A binder for this site had to solve a problem of mixed chemistry. The surface was largely helical, with exposed hydrophobic side chains lying among arginines and acidic residues, so a partner needed to cover the greasy patches while accommodating charges of both signs. The target was a protein phosphatase 1 regulatory subunit 27-like protein from Enteropneusta, possibly just one domain of it, and the binder was a 74-residue minibinder. All structures and effects on binding described here came from computation and were not tested by experiment.

Target sequence: MGKQKEYRSNPNKRRRVRVVPEWKEKGLPPPDEYYDVTNKKQDYGDVDQEKALELINAVRESDMLGVRRLVRAGARINCPMDGGWTALHHAAVGGQLDIVRYLVIRGADKTMMTNDAKLAVDLVNDNYTEITELLR

Starting binder: PSLREAKRMAKTILVLAQNAAVALARGDKEAYARYKRAFERERDRLLPLLSPEMREEVLEQVQETYRDIREAAQ

Co-folded model of the target and the binder:
């Protein structure tokens, strides 16, 4: 019989304010001040950044067991790393449908942009239509 | 198996569980039956090849998969 483990609430899933900014509703790039607030590493401490790097490495290696382990242990899915890239950006560019779906279910923010103003959906190869649909 | 091979085996099991859970949440009984059967086949074939620690973790993550997808479907 397997052990019953206490399921943690998902710290990466938050109820957002219902008002969506106009630029986001219209698919426009965010204003410059948005980049200063949402995609800076300074919003995350050193431990959170180390876990985010581990998460990104697991995503790049297609290590689903490791991705789930790190998120279960509290890795901040939305912590941007080098170039403003999150785990979701890396999963999208890698064409990894199963990992993209998992990250979105666990609260990955589809609206985060890299330092080059790329959404995760902008990085998806044209032939991965289901990934595009998940990231819309 | 090497660690890399073991991770591929774990991914196979976990992806099939995720696909089954998605089908179940959508009410797609035929897809659910298909993915559940594939999951059981690959679990029985692959799980014994994994270390005891990895087996336990994979099974825990299978349970979490159904929970996560049910919550997202609400």
């Amino acid at each position: 019989m397997g052990k019953q483990k206490e399921y943690r609430s998902n710290p990466n899933k938050r109820r957002r304010v219902r008002v969506v900014p106009e630029w986001k509703e219209k698919g426009l790039p965010p204003p410059d001040e948005y980049y200063d607030v949402t995609n800076k590493k300074q919003d995350y401490g050193d431990v959170d950044q180390e876990k985010a790097l581990e998460l990104i490495n697991a995503v790049r290696e297609s290590d689903m067991l490791g991705v789930r382990r790190l998120v279960r242990a509290g890795a901040r899915i939305n912590c941007p790393m080098d170039g403003g890239w999150t785990a979701l950006h890396h999963a999208a560019v890698g064409g990894q449908l199963d990992i993209v779906r998992y990250l979105v279910i666990r609260g990955a923010d589809k609206t985060m942009m890299t330092n080059d103003a790329k959404l995760a959906v902008d990085l998806v190869n044209d032939n991965y239509t289901e990934i595009t649909e998940l990231l819309r | 198996p090497s660690l890399r091979e073991a991770k591929r085996m774990a991914k196979t099991i976990l992806v099939l569980a995720q696909n089954a859970a998605v089908a179940l949440a959508r009410g797609d009984k035929e897809a659910y039956a298909r993915y559940k059967r594939a999951f059981e086949r690959e679990r029985d074939r692959l799980l014994p090849l994994l270390s005891p620690e990895m087996r336990e973790e994979v099974l825990e993550q299978v349970q979490e998969t159904y929970r996560d997808i049910r919550e997202a479907a609400q």

The binder faced the target with its first and third helices. Each candidate was made from the best design so far, called the baseline, and compared with it.

The first candidate was Q18D. The binder's Gln18, on helix 1, hydrogen-bonded to the target's Arg68 and to the backbone of its Asp98, and lay against its Arg101. Set against the baseline, the variant was predicted to bind less well. It could not be placed reliably on the target, so its contacts were unknown. Aspartate is one carbon shorter than glutamine and cannot donate a hydrogen bond, so it may have been unable to maintain the old links.

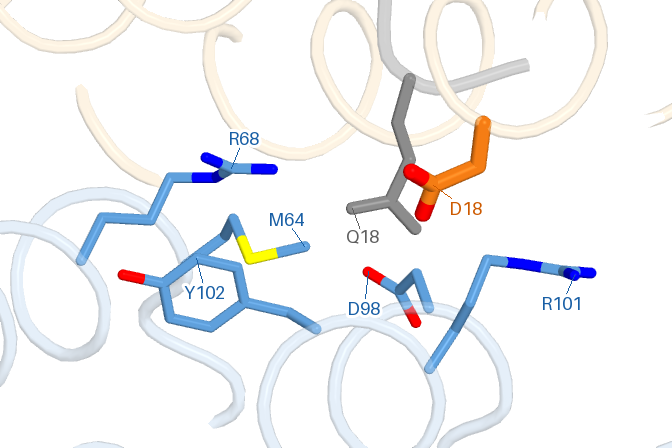
Q18D overlaid on the baseline pose near the target's Arg68, Asp98 and Arg101, with the old side chain in gray, the new one in orange and target residues in blue. Dashes in these pictures mark polar contacts in a single prediction; a bond that most other predictions lack is treated as absent in the text.

E57R reversed a charge on helix 3, where the binder's Glu57 touched the target's Leu65 and formed a salt bridge with its Arg69. The mutation impaired predicted binding, and no dependable pose emerged. An arginine here would have faced another arginine, probably turning an attraction into a repulsion.

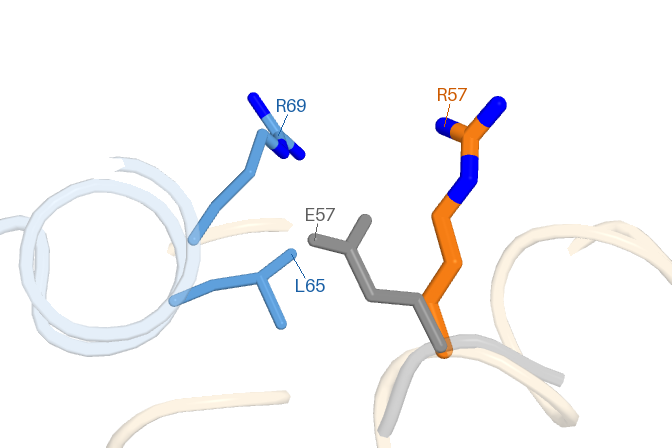
E57R overlaid on the baseline pose, beside the target's Leu65 and Arg69.

L14I exchanged one isomer for another on helix 1, where the binder's Leu14 nestled against the target's Met64 and Leu65. In silico, affinity declined relative to the baseline, and the binding mode became uncertain. Isoleucine is just as greasy as leucine but branches nearer the backbone, which suggested that this patch was sensitive to shape.

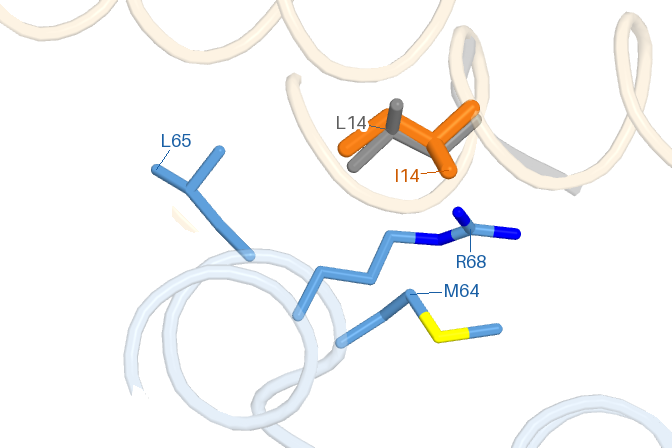
L14I overlaid on the baseline pose, with the target's Met64, Leu65 and Arg68.

E56D shortened the binder's Glu56, a helix 3 residue with no persistent target contact. It was expected to weaken binding, and the model did not settle on a complex. The contacts offered no explanation, although aspartate is generally less comfortable in a helix than glutamate.

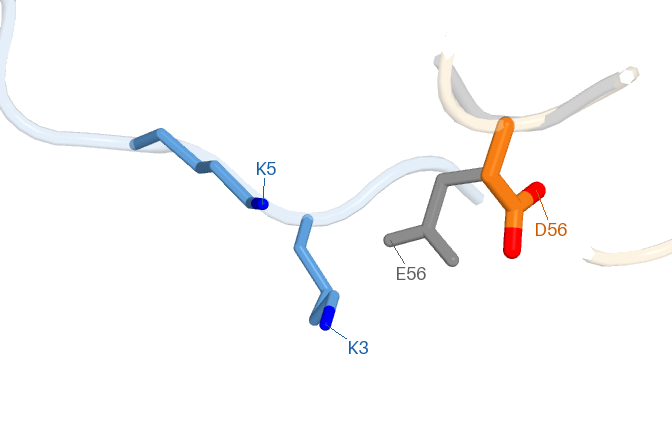
E56D overlaid on the baseline pose, with the target's Lys3 and Lys5.

Q18E turned the amide of the binder's Gln18 into an acid of the same length, amid its contacts with the target's Arg68, Asp98 and Arg101. This mutation was expected to raise affinity, and it became the baseline. Glu18 gave up the hydrogen bonds but lay against Asp98 and Arg101, forming a salt bridge with the latter. Since aspartate had fared poorly, the benefit probably required reach as well as charge. One possible cost was that the new acid sat close to the similarly charged Asp98.

Contacts also shifted elsewhere. The binder's Glu64 gained a salt bridge with the target's Arg68, and the binder's Asp68 met the target's Ile105 while losing its bridge to Arg106. The binder's Lys11 and Arg67 lost touch with the target's Met64 and Tyr7, respectively.

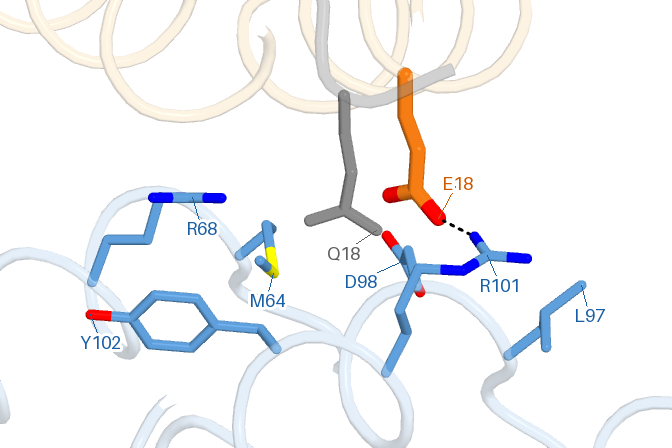
Q18E among the target's Arg68, Asp98, Arg101 and Tyr102.

T65M replaced the binder's Thr65, on helix 3, which hydrogen-bonded to the target's Arg68. The computed result was weaker binding, with no well-defined pose. Methionine is longer and has no hydroxyl, so it may have crowded the arginine while depriving it of a partner.

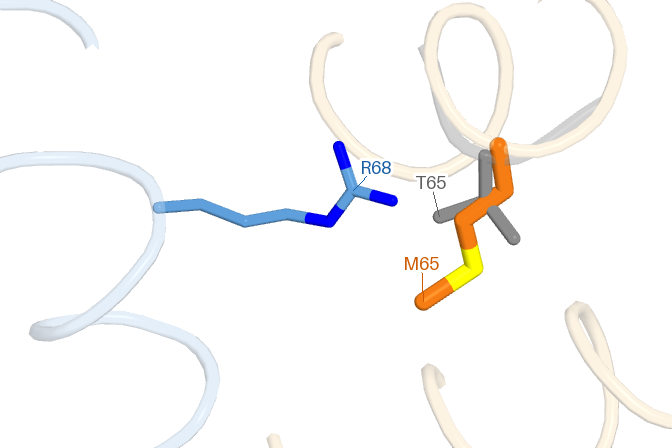
T65M overlaid on the baseline pose, next to the target's Arg68.

M54G removed the side chain of the binder's Met54, which rested on the target's Leu65 from helix 3. Compared with the baseline, predicted binding was far inferior, and the binder's position was unresolved. Glycine would have left part of Leu65 uncovered, and its flexibility may also have loosened the helix.

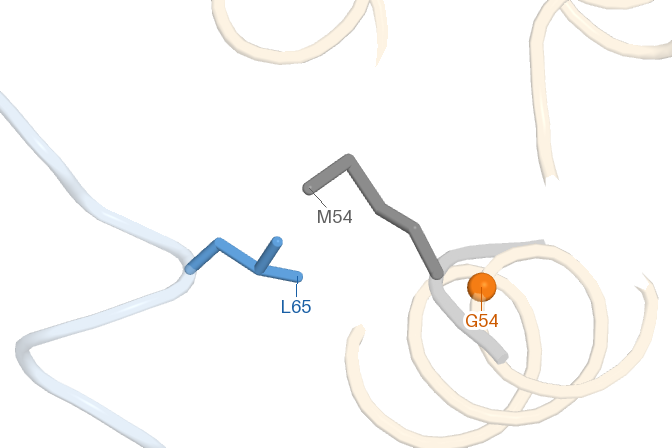
M54G overlaid on the baseline pose, beside the target's Leu65.

V15L enlarged the binder's Val15, a helix 1 residue touching the target's Asp98. It greatly improved predicted binding and was carried forward alongside Q18E. Leu15 touched the same aspartate and gained no new partner, so the contacts alone did not explain the size of the effect. Leucine may have filled the space more snugly, and it also favors a helix more than valine does.

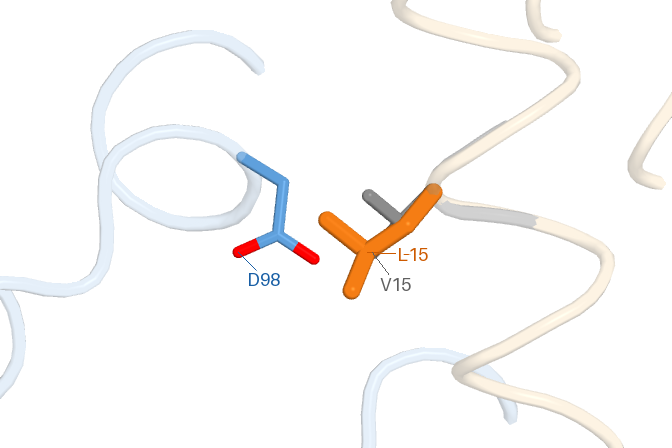
V15L beside the target's Asp98, with the earlier binder overlaid on the variant's pose.

N19D placed a negative charge on helix 1 at the binder's Asn19, which had no lasting contact with the target. Modeled affinity fell far below the baseline, and no trustworthy complex was obtained. No lost contact accounted for this. One possibility was that another acid beside the binder's Glu18 upset the local balance of charge.

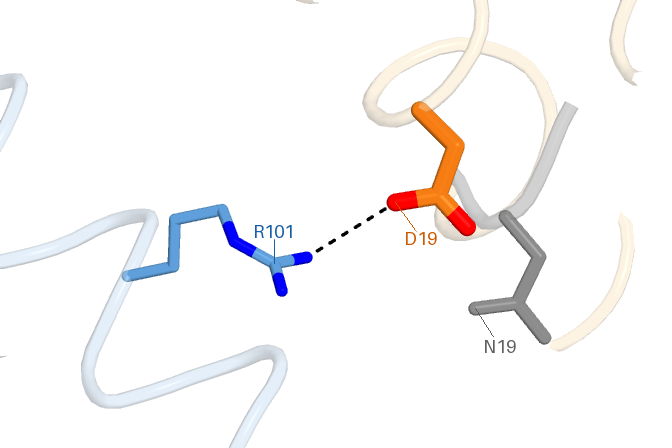
N19D with the target's Arg101.

K7H altered the binder's Lys7, on helix 1, which lay along the target's Asp63 and formed a salt bridge with it. The mutation was expected to weaken binding sharply, and it left the pose in doubt. Histidine is shorter and mostly uncharged at neutral pH, so it was probably a poor partner for this acidic loop residue.

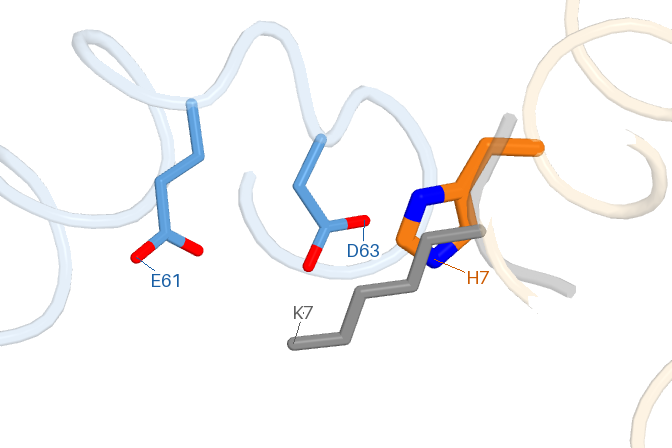
K7H near the target's Glu61 and Asp63.

I69Q put a polar side chain in place of the binder's Ile69, on helix 3, which by now leaned on the target's Arg101. It was expected to lower affinity substantially, and the variant found no reliable placement. An arginine has a hydrocarbon stem beneath its charged tip, and isoleucine may have suited that surface better than an amide did.

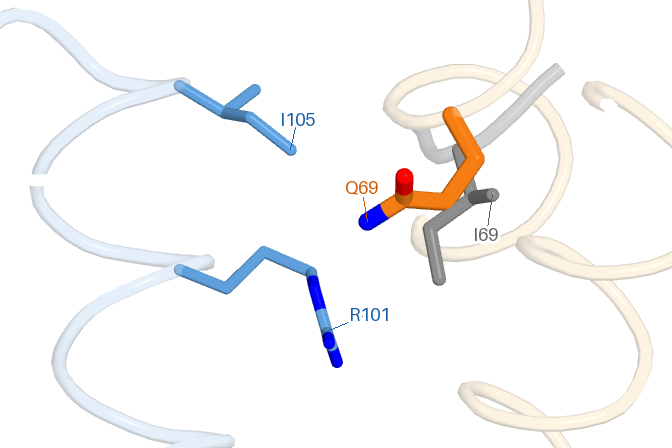
I69Q with the target's Arg101 and Ile105.

Q74T changed the binder's C-terminal Gln74, which lay beyond helix 3 and made no regular target contact. Computed binding was essentially unaltered, and the baseline was kept. Thr74 did not engage the target either, as might be expected of a loose chain end.

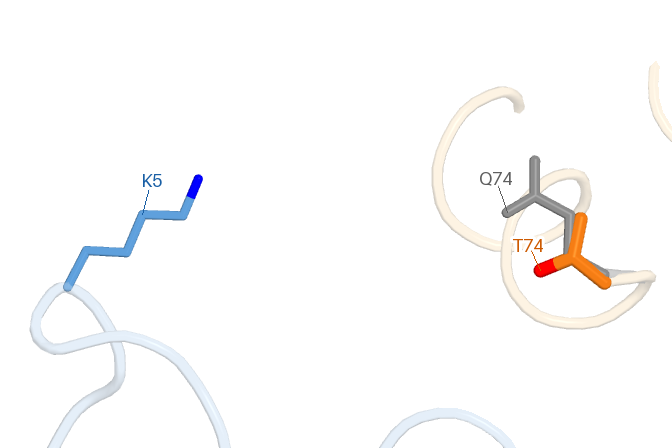
Q74T with the target's Lys5.

T65W put a large aromatic ring at the binder's Thr65, the hydrogen-bond partner of the target's Arg68. Against the baseline, the variant was predicted to bind far less well, and its docking was uncertain. Tryptophan can stack with arginine, but it needs room to do so. Together with the methionine result, this suggested a confined position suited to a small polar residue, though size and loss of the hydroxyl could not be separated.

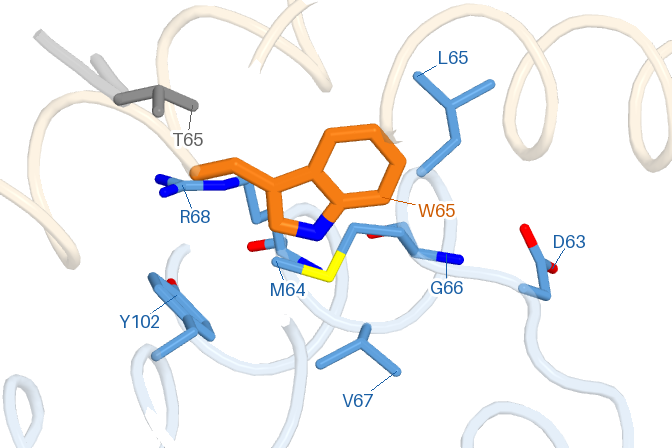
T65W overlaid on the baseline pose, among the target's Met64, Leu65, Arg68 and Tyr102.

K11R swapped one basic residue for another on helix 1. The binder's Lys11 touched and hydrogen-bonded to the target's Ser62 and formed a salt bridge with its Asp98. The mutation markedly improved predicted binding and joined Q18E and V15L in the baseline. Arg11 lost the hydrogen bond but kept the salt bridge, and it lay against both Ser62 and the target's Met64. The close approach of like charges between the binder's Glu18 and Asp98 also disappeared. Arginine's longer reach and broad, flat tip probably let it cover more surface while still pairing with the acid.

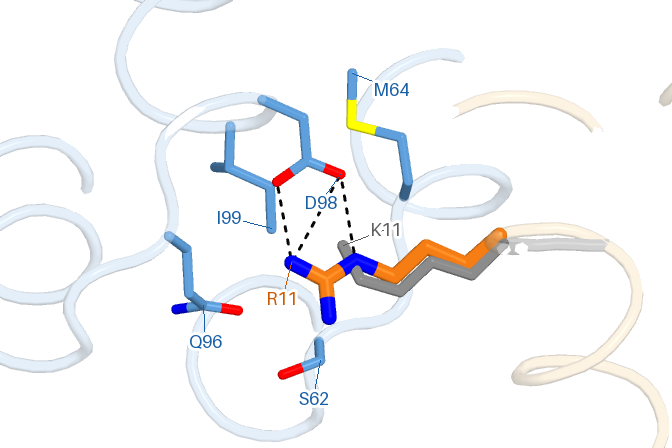
K11R among the target's Ser62, Met64, Gln96 and Asp98.

A10Q lengthened the binder's Ala10, whose methyl group met the target's Leu65 from helix 1. In silico, affinity dropped steeply relative to the baseline, and no clear pose remained. The helix probably passed too close to Leu65 to admit a long side chain, particularly one with a polar end.

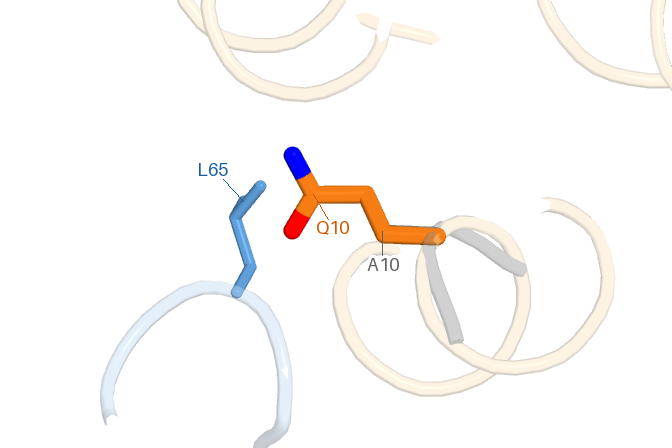
A10Q overlaid on the baseline pose, beside the target's Leu65.

R11F substituted an aromatic ring for the binder's Arg11, which touched the target's Ser62 and Met64 and paired with its Asp98. It was expected to weaken binding greatly, and the complex could not be modeled with confidence. Phenylalanine might have suited the methionine, but it offered Asp98 no counter-charge. Lysine and arginine had both supplied one, so positive charge appeared to matter here.

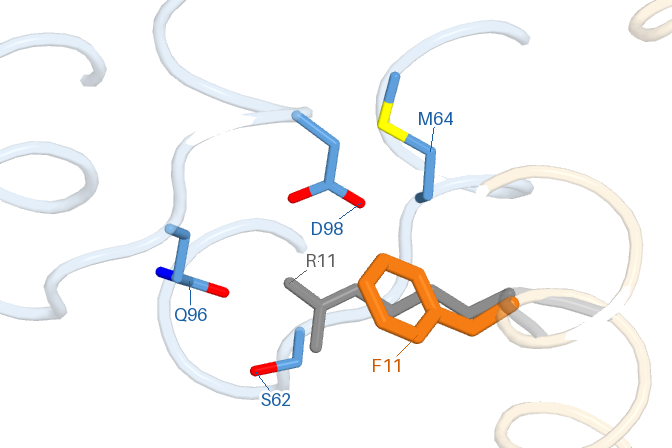
R11F overlaid on the baseline pose, with the target's Ser62, Met64 and Asp98.

D68V removed an acid from helix 3, where the binder's Asp68 now formed a salt bridge with the target's Arg68 and touched its Ile105. A large loss of affinity was expected, and the variant had no convincing pose. Any hydrophobic contact that valine could make with Ile105 apparently did not compensate for the missing charge.

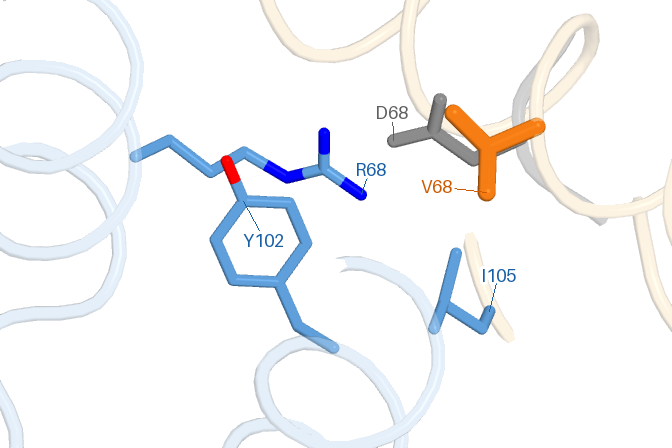
D68V overlaid on the baseline pose, near the target's Arg68, Tyr102 and Ile105.

E18L put a hydrophobic residue in place of the binder's Glu18, which touched the target's Asp98 and Arg101 and was charge-paired with the latter. The computation gave weaker binding, so glutamate stayed. Leu18 still rested against both residues but could not form the salt bridge. Across glutamine, aspartate, glutamate and leucine, the simplest reading was that this position favored a negative charge on a side chain long enough to deliver it to Arg101.

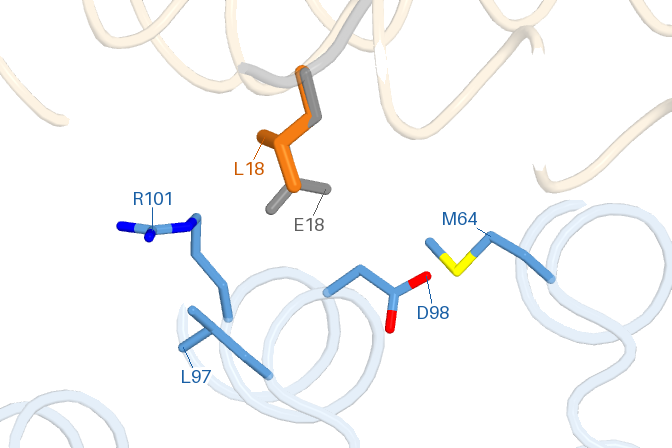
E18L with the target's Met64, Leu97, Asp98 and Arg101.

The best design overall was K11R+V15L+Q18E. It had a confidently modeled interface and was predicted to bind far better than the starting design. All three mutations were conservative, lay on one face of helix 1 and touched the target's Asp98.

Final binder: PSLREAKRMARTILLLAENAAVALARGDKEAYARYKRAFERERDRLLPLLSPEMREEVLEQVQETYRDIREAAQ

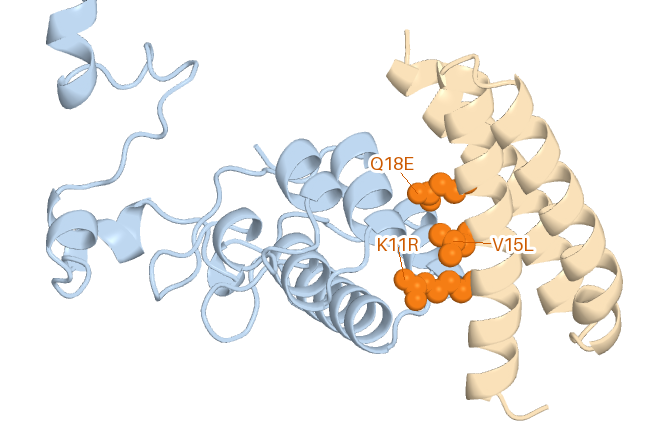
The final complex, with the target in pale blue, the binder in pale orange and the side chains changed by K11R+V15L+Q18E as orange spheres.

Taken together, the predictions favored a close hydrophobic fit around the target's Met64 and Leu65. The binder supplied it with a small Ala10, a leucine rather than an isoleucine at 14, and Met54, with its Val58 and Gln61 also touching Leu65. Toward the target's acidic residues, the predictions favored long basic side chains, with the binder's Lys7 pairing with Glu61 and Asp63 and its Arg11 with Asp98. Leucine was preferred to valine at binder position 15, also beside Asp98.

The target's arginines were best met mainly by acids, with the binder's Glu18 facing Arg101, its Glu57 facing Arg69 and its Asp68 facing Arg68. A small hydroxyl-bearing residue at binder position 65 and a hydrophobic one at 69 were favored as well. The binder's Glu60 and Glu64 paired with the target's Arg72, and its Arg26 with the target's Glu130, but these positions were never varied.

The predictions argued against removing or reversing paired charges, adding bulk at binder positions 10 or 65, and stripping hydrophobic cover from the target's Leu65. They also disfavored aspartate at binder positions 18, 19 and 56, the last two showing that a residue with no steady target contact was not necessarily free to change.